Fitting a nanobody to a Kandleria flavodoxin domain-containing protein

An aspartate sits on a helix of this target, a negative charge right beside a patch of valine and tyrosine side chains. The target is a flavodoxin domain-containing protein from Kandleria, and the binder is a 115-residue nanobody that meets it with three loops, CDR1, CDR2 and CDR3.

Target sequence: MNIAVVNLGKSHQIKTLADDMARQARTYMREAADFSSTEHADLLLVGFDTRFFNKKREREVFSFLSRLNREHINNVALFSVYSHSNKMMKHVVSYCQKQDLPLLRDLYSVQVSFSKELPPSVLQGGRVYVDDMVNIVNNYY

Starting nanobody: QLQLVESGGGLVQAGGSMRLSCAASRNFFYYIMGWHRQAPGKQRELVAKIYFEDTDYADSVKGRFTISRDNTKNTVYLQMNSLKVEDTAVYYCAARTSDLRDPYWGQGTQVTVSS

Folding the sequences together gives this model.
């Protein structure tokens, strides 16, 4: 199974979570510039962060997602951390649906404090989420 | 996907206790797990939820009901003490990965509290 983890967020918290999830999937955290639009993935995990709703940040996420299609990406899974509003995740899910991206149903979206380290339980949850998404992809095919 | 099966409901006298169980078909560690109830002629209402270490309860059940989980058994519990006739309802287990997604629902278990 070919698994990729792309982090679109900027906070220490999302970077820590994305790096730990990538290690669980036996790969490395990547940034948008490091992921080619023709690259194949059986599972692409895409992460981002938000404090308050921000149209500029949303457009950056949409710009990355607009490069994806079903010929190269078999499944997309979304994860995020937020502090005040999860509105951006709602908009990203809607965008994935409108673009007919192969978005997996279950999300990993956790409310956190951006002034503190991530709780170990949030990291553990991310590892279980990765394993669940891998299992779904294996059982689907 | 995720299947939920409730058990433990039945008939109980007012002032009594009852424990509901919800068995999940796989690991739910990162899920928001909840119990909801629906009395005849009323809308389904949230009773209790658990997410990681955090629990939350409806005002009408605080101090009487306790939600808990056993991750090794993939099971969520609702301990109901000091039961009242107004607690009579069908109780549903729910699991969701985010407030942005519809829950997976169990089929429900009837709780009837007699005076």
């Amino acid at each position: 199974m070919n698994i990729a983890v792309v982090n679109l967020g900027k906070s220490h918290q999302i970077k820590t979570l994305a790096d730990d999830m990538a290690r669980q999937a036996r790969t490395y955290m990547r940034e948008a510039a490091d992921f080619s639009s023709t690259e194949h993935a059986d599972l692409l995990l895409v992460g981002f962060d938000t404090r308050f709703f921000n149209k500029k940040r949303e457009r950056e996420v949409f710009s990355f997602l607009s490069r994806l299609n079903r010929e190269h990406i078999n499944n997309v899974a979304l994860f995020s951390v937020y502090s005040h509003s999860n509105k951006m995740m709602k908009h990203v899910v809607s965008y994935c649906q409108k673009q007919d991206l192969p978005l997996l149903r279950d999300l990993y979206s956790v409310q956190v404090s951006f002034s503190k380290e991530l709780p170990p339980s949030v990291l553990q949850g991310g590892r279980v989420y990765v394993d669940d998404m891998v299992n779904i992809v294996n059982n689907y095919y | 996907q995720l299947q939920l099966v409730e058990s433990g409901g039945g008939l109980v006298q007012a002032g009594g206790s009852m424990r509901l169980s919800c068995a999940a078909s796989r690991n739910f560690f990162y899920y928001i797990m909840g119990w909801h109830r629906q009395a005849p002629g009323k809308q389904r209402e949230l009773v209790a939820k658990i997410y990681f270490e955090d629990t939350d309860y409806a005002d009408s059940v605080k101090g009487r009901f306790t939600i808990s989980r056993d991750n090794t058994k993939n099971t969520v519990y609702l301990q109901m003490n000091s039961l009242k006739v107004e607690d009579t309802a069908v109780y549903y287990c729910a699991a969701r990965t985010s407030d942005l997604r519809d829950p997976y629902w169990g089929q429900g278990t009837q709780v009837t509290v007699s005076s």

All structures and binding effects here are computed, not measured, and may be mistaken. Numbering runs sequentially along each chain, without an antibody scheme. Each variant mutates the baseline, the best nanobody so far, and is compared with it.

1. Q: In CDR1, Arg26 forms salt bridges with target Asp106 and Asp132. Is arginine 26 to tyrosine predicted to improve on the baseline? A: No, it is a large step backward. The variant has no reliable modelled position on the target, probably because a neutral ring cannot replace a positive charge beside these acids.

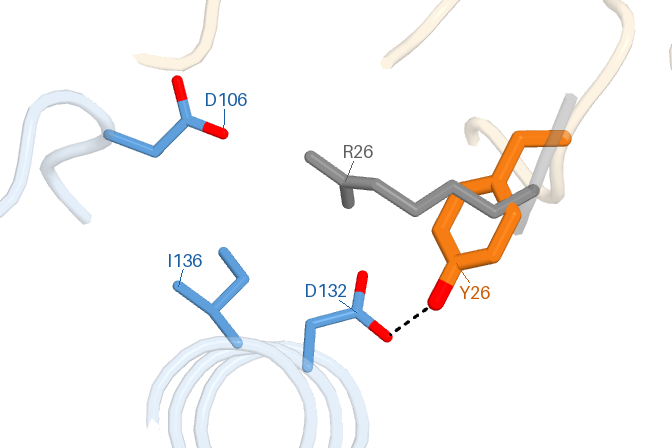
Arginine 26 to tyrosine, with the old side chain gray, the new one orange, and target Asp106, Asp132 and Ile136 blue. Dashes in these pictures mark polar contacts in a single prediction; the text counts only contacts that most of the models share.

2. Q: In CDR3, Leu100 touches target Met89 and Lys90, while Arg101 meets target Leu107 and hydrogen-bonds to Arg105's backbone. Do leucine 100 to tryptophan and arginine 101 to lysine weaken or strengthen the predicted grip? A: They strengthen it, and both join the baseline. Trp100 adds target Val93 and Leu107, while Lys101 keeps arginine's contacts and also rests against Arg105. The larger ring plausibly covers more hydrophobic surface, though either mutation could be responsible.

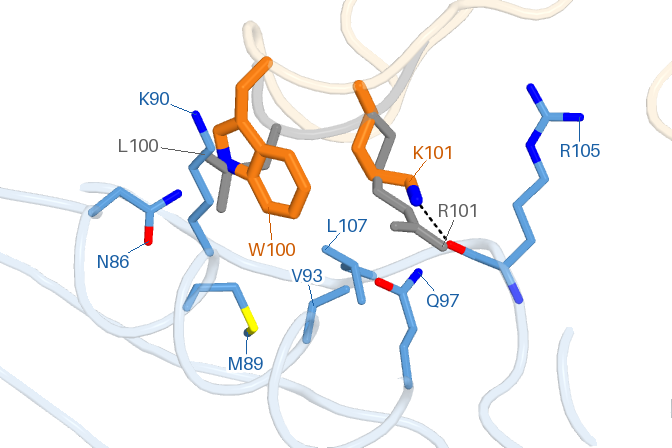
Leucine 100 to tryptophan and arginine 101 to lysine, near target Met89, Val93, Arg105 and Leu107.

3. Q: Binder Tyr30 nestles among target Tyr108, Val128 and Tyr129 and hydrogen-bonds to Asp132. Is tyrosine 30 to tryptophan bad news for binding? A: Yes, predicted binding suffers badly. Trp30 keeps that bond and reaches target Asp106 and Met133, but binder Thr97 loses its bond to target Leu107's backbone. The extra bulk may push the neighboring loop out of place.

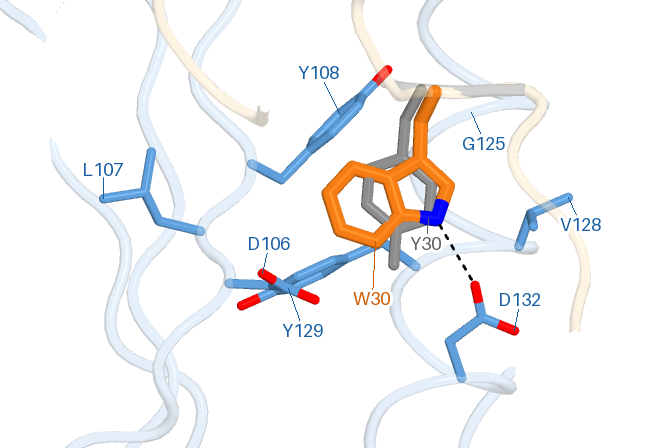
Tyrosine 30 to tryptophan, among target Tyr108, Val128, Tyr129 and Asp132.

4. Q: In CDR2, Tyr51 hydrogen-bonds to the backbone of target Ser109. Is tyrosine 51 to tryptophan a predicted improvement? A: No, it is roughly equal, so the baseline stays. Trp51 trades the bond for contact with target Val110, and binder Arg26 loses some contact with target Asp132. Gains and losses may cancel.

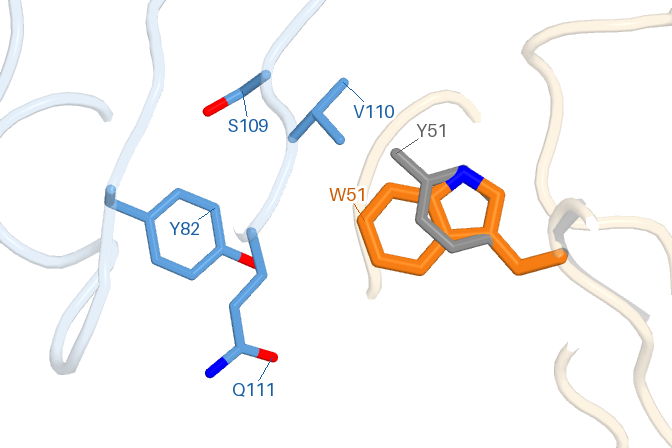
Tyrosine 51 to tryptophan, beside target Ser109 and Val110.

5. Q: Binder Phe52 lies against target Tyr108, Val110 and Ser121. Does phenylalanine 52 to arginine loosen or tighten the modelled grip? A: It loosens it greatly, and no convincing bound arrangement emerges. This largely nonpolar patch probably suits a ring better than a charge that prefers water.

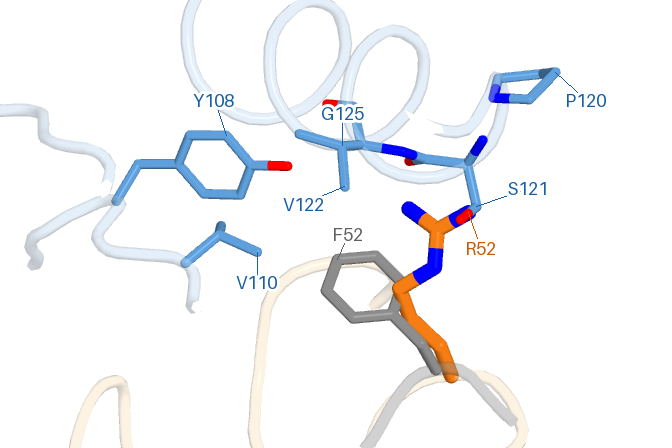
Phenylalanine 52 to arginine, overlaid on the baseline pose near target Tyr108, Val110 and Ser121.

6. Q: Binder Ser98 has no lasting target contact, and binder Asp102 bonds through its backbone to target Arg105. Are serine 98 to proline and aspartate 102 to histidine bad news? A: Yes, computed binding falls sharply, leaving the nanobody's placement uncertain. Proline restricts the backbone and could distort CDR3, but histidine may share the blame.

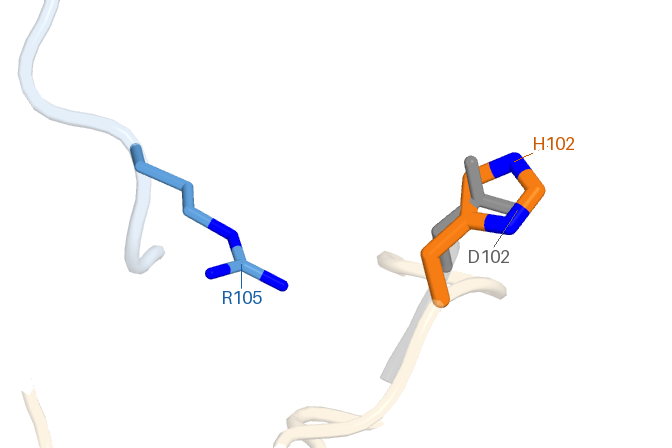
Aspartate 102 to histidine, beside target Arg105.

7. Q: Binder Tyr30 bonds to target Asp132, and binder Trp100 covers target Met89, Lys90, Val93 and Leu107. Are tyrosine 30 to phenylalanine and tryptophan 100 to glycine expected to beat the baseline? A: No, they fall far behind. Phe30 keeps its neighbors but lacks the bonding hydroxyl, and Gly100 makes no stable contact. Binder Thr97 loses its bond, although binder Ser98 and Tyr104 gain bonds to target Ser109 and Arg105, respectively. Both the missing hydroxyl and the missing ring may matter.

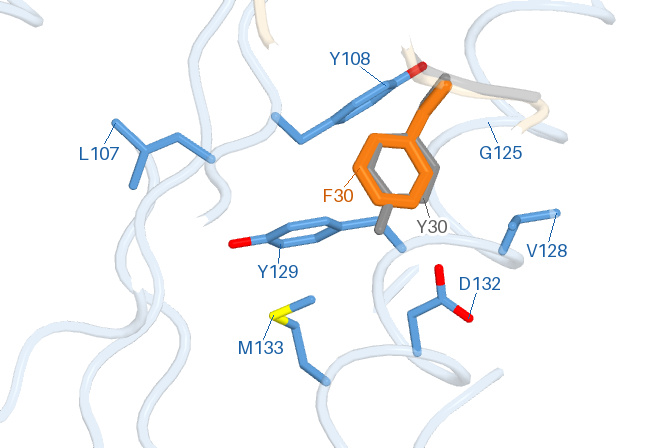
Tyrosine 30 to phenylalanine, among target Tyr108, Tyr129 and Asp132.

8. Q: Binder Asn27 touches target Val128, while binder Ser98 has no regular partner. Do asparagine 27 to leucine and serine 98 to tyrosine weaken or strengthen the predicted hold? A: They weaken it severely. Either larger side chain might crowd its loop, but there is no dependable model of the complex to check.

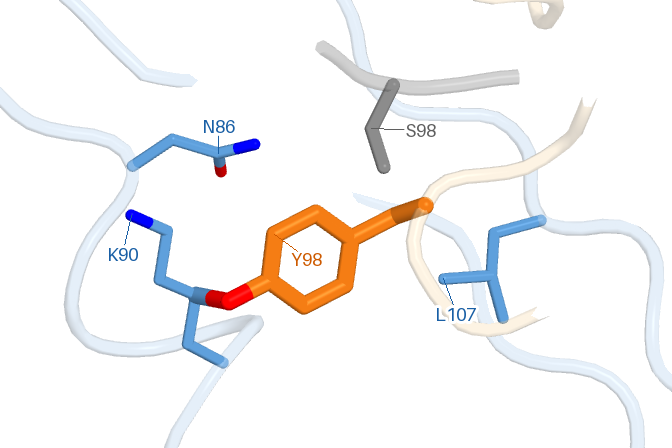
Serine 98 to tyrosine, near target Asn86, Lys90 and Leu107.

9. Q: Binder Thr97 sits against target Asp106 and Leu107, bonding to the latter's backbone. Does threonine 97 to methionine spell trouble? A: Yes, predicted binding drops steeply. Met97 retains only Asp106, and binder Lys101 loses hold of target Arg105. A longer side chain without a hydroxyl seems to fit poorly so close to the target's backbone.

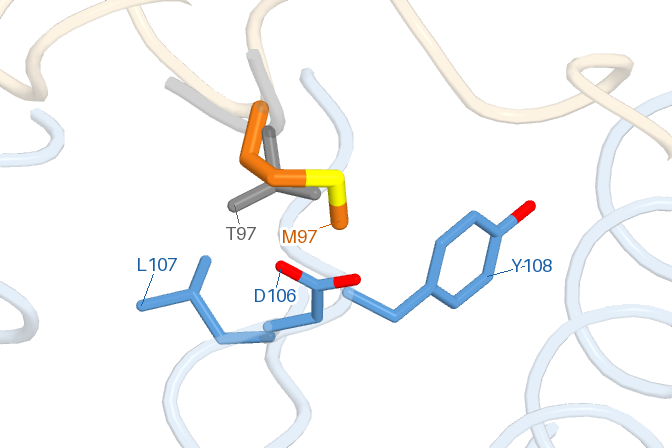
Threonine 97 to methionine, beside target Asp106, Leu107 and Tyr108.

10. Q: Binder Phe52 spans target Tyr108, Val110 and Ser121. Is phenylalanine 52 to methionine a computed improvement? A: No, a step backward. Met52 touches only Ser121, and binder Tyr51 loses its bond to target Ser109. Being hydrophobic is apparently not enough here, and the ring's broad shape probably counts too.

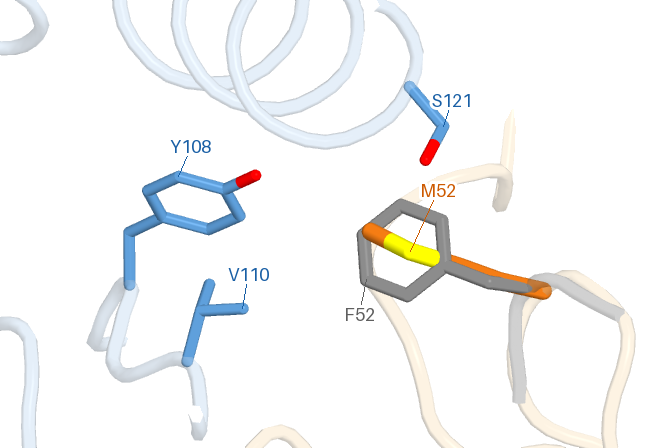
Phenylalanine 52 to methionine, near target Tyr108, Val110 and Ser121.

11. Q: Binder Asn27 meets target Val128, and binder Tyr51 bonds to target Ser109. Do asparagine 27 to phenylalanine and tyrosine 51 to tryptophan weaken or strengthen the modelled grip? A: They weaken it. Phe27 still meets Val128, while Trp51 again switches to target Val110. Since Trp51 alone is about neutral, suspicion falls on Phe27 or the combination, though the contacts don't show why.

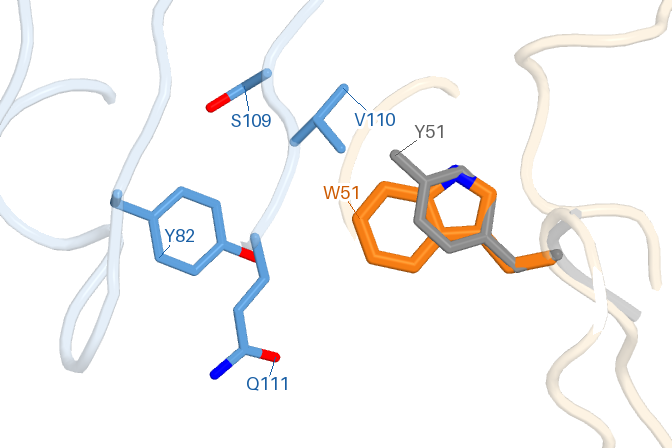
Tyrosine 51 to tryptophan, near target Tyr82, Ser109 and Val110.

12. Q: Binder Arg26 pairs with target Asp106 and Asp132. Is arginine 26 to lysine bad news? A: No, good news: predicted binding rises, and Lys26 enters the baseline. It stays against Asp132 and keeps that salt bridge, giving up Asp106. A positive charge near Asp132 appears sufficient, but the contacts alone don't explain the gain.

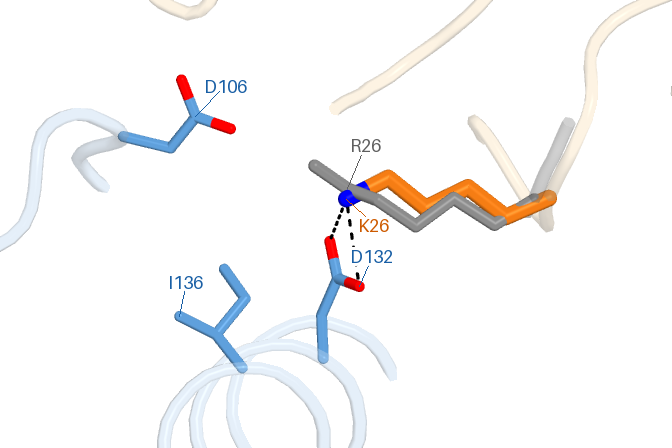
Arginine 26 to lysine, beside target Asp106 and Asp132.

13. Q: Binder Trp100 rests on target Met89, Lys90, Val93 and Leu107, while binder Pro103 just grazes target Arg105. Are tryptophan 100 to leucine and proline 103 to tyrosine a predicted improvement? A: No, a major setback, with no trustworthy placement on the target. The starting design accommodates Leu100, which suggests that replacing the proline hurts, although this variant cannot separate the two.

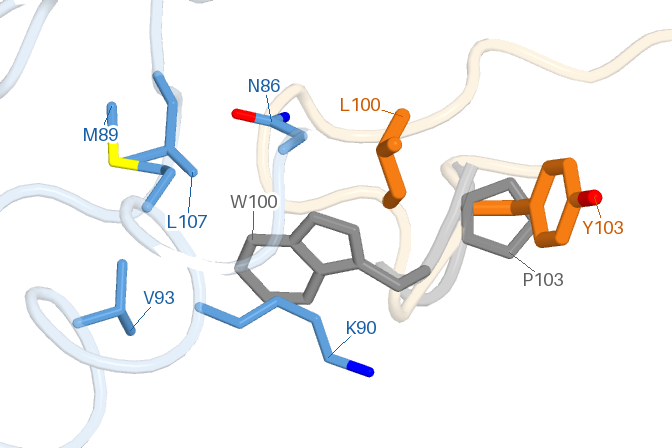
Tryptophan 100 to leucine and proline 103 to tyrosine, overlaid on the baseline pose near target Met89, Lys90 and Val93.

14. Q: Binder Tyr30 contacts target Tyr108, Gly125, Val128 and Tyr129 and bonds to Asp132. Does tyrosine 30 to methionine loosen or tighten the computed grip? A: It loosens it drastically, and the binding geometry becomes unclear. Methionine offers neither the flat ring nor the hydrogen-bond donor that this pocket seems to favor.

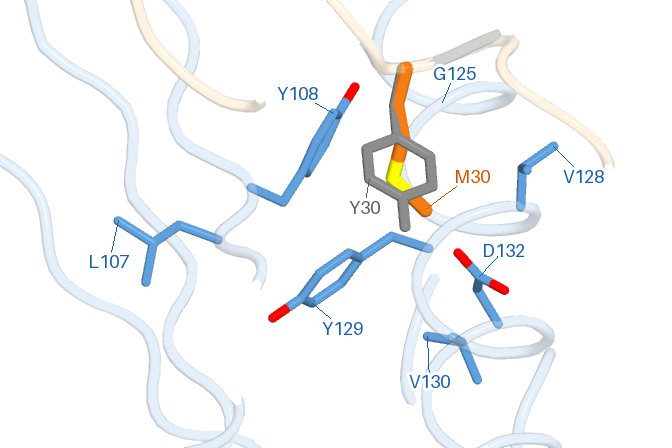
Tyrosine 30 to methionine, overlaid on the baseline pose among target Tyr108, Tyr129 and Asp132.

15. Q: Binder Pro103 only brushes target Arg105. Is proline 103 to alanine bad news? A: Yes, predicted binding suffers heavily, and no reliable complex emerges. So slight a contact cannot explain the loss. Proline's rigid ring may instead hold CDR3 in shape.

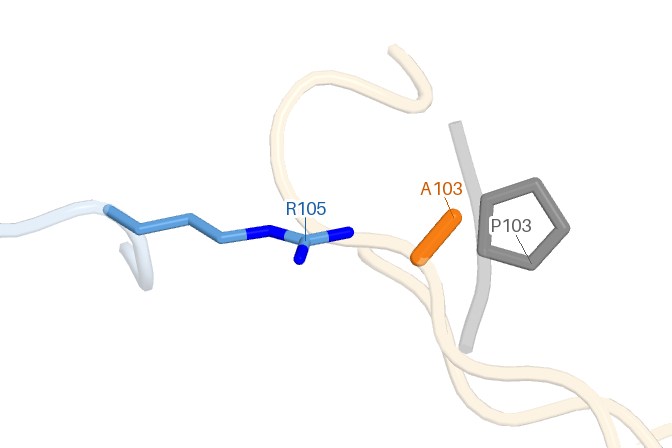
Proline 103 to alanine, overlaid on the baseline pose beside target Arg105.

16. Q: Binder Tyr51 bonds to target Ser109's backbone. Is tyrosine 51 to arginine expected to improve on the baseline? A: Yes, an improvement, and it is carried forward. Arg51 keeps the bond, and binder Phe52 gains target Val122. Binder Thr97 loses its bond to target Leu107, and binder Lys101 some contact with target Arg105. A flexible donor may let the neighboring ring settle more snugly.

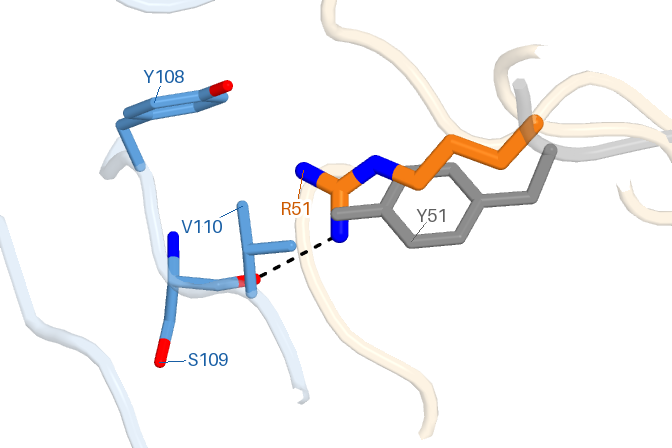
Tyrosine 51 to arginine, along target Tyr108, Ser109 and Val110.

17. Q: Binder Arg51 holds target Ser109, and binder Trp100 covers target Met89, Lys90, Val93 and Leu107. Do arginine 51 to asparagine and tryptophan 100 to glutamate weaken or strengthen the predicted grip? A: They weaken it greatly. Asn51 has no lasting partner, and Glu100 touches only Lys90. Binder Thr97 regains its bond, but binder Lys101 loses its contacts and Phe52 leaves target Val122. Asparagine may be too short, glutamate too polar, or both.

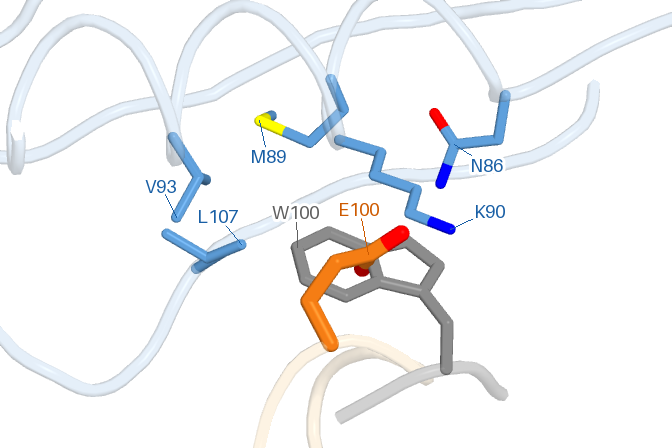
Tryptophan 100 to glutamate, near target Met89, Lys90, Val93 and Leu107.

18. Q: Binder Phe29 lies along target Ser121, Gln124, Gly125 and Val128. Is phenylalanine 29 to tyrosine bad news? A: Yes, modelled binding is far poorer. Tyr29 turns up against target Arg59 and Phe62, on a different surface. The close fit against the original helix may leave no room for a hydroxyl.

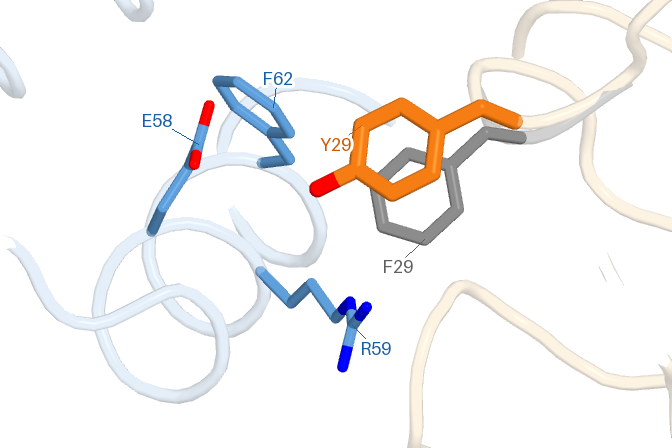
Phenylalanine 29 to tyrosine, with the old binder overlaid on the new pose near target Glu58, Arg59 and Phe62.

The best design is variant 16, which is predicted to bind far better than the start and has a confidently modelled interface. It carries arginine 26 to lysine, tyrosine 51 to arginine, leucine 100 to tryptophan and arginine 101 to lysine.

Final nanobody: QLQLVESGGGLVQAGGSMRLSCAASKNFFYYIMGWHRQAPGKQRELVAKIRFEDTDYADSVKGRFTISRDNTKNTVYLQMNSLKVEDTAVYYCAARTSDWKDPYWGQGTQVTVSS

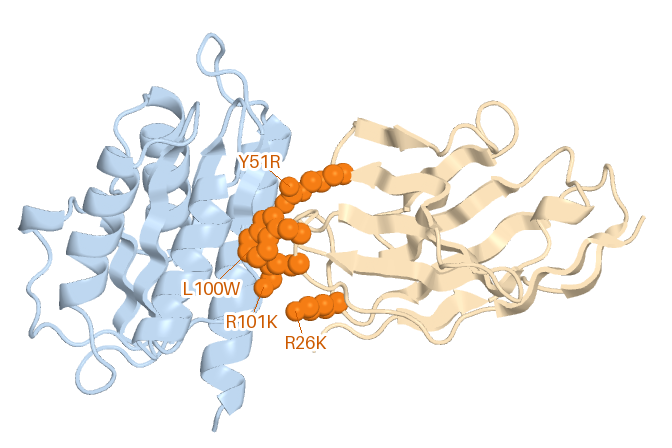
The final complex, with the target pale blue, the binder pale orange and side chains that differ from the start as orange spheres.

So what does this target want? In CDR1, the predictions favor a positive charge at position 26, preferably lysine, facing target Asp132. They also favor closely fitted rings: binder Phe29 against the helix, and binder Tyr30 combining a nonpolar face with a hydroxyl for Asp132. Even similar aromatic replacements fare poorly.

In CDR2, they favor a long hydrogen-bond donor at position 51 that reaches target Ser109's backbone, with arginine the best tried. Beside it, phenylalanine at 52 covers target Tyr108 and Val110.

In CDR3, the preferred pair is Trp100, over target Met89, Val93 and Leu107, and Lys101, bonded to target Arg105's backbone. Compact Thr97 and rigid Pro103 are also worth keeping in the binder.

The predictions argue against removing the charge at binder position 26, replacing the ring at 52, or adding bulk at 29, 30 or 97. They also caution against treating a residue as free to change just because it hardly meets the target.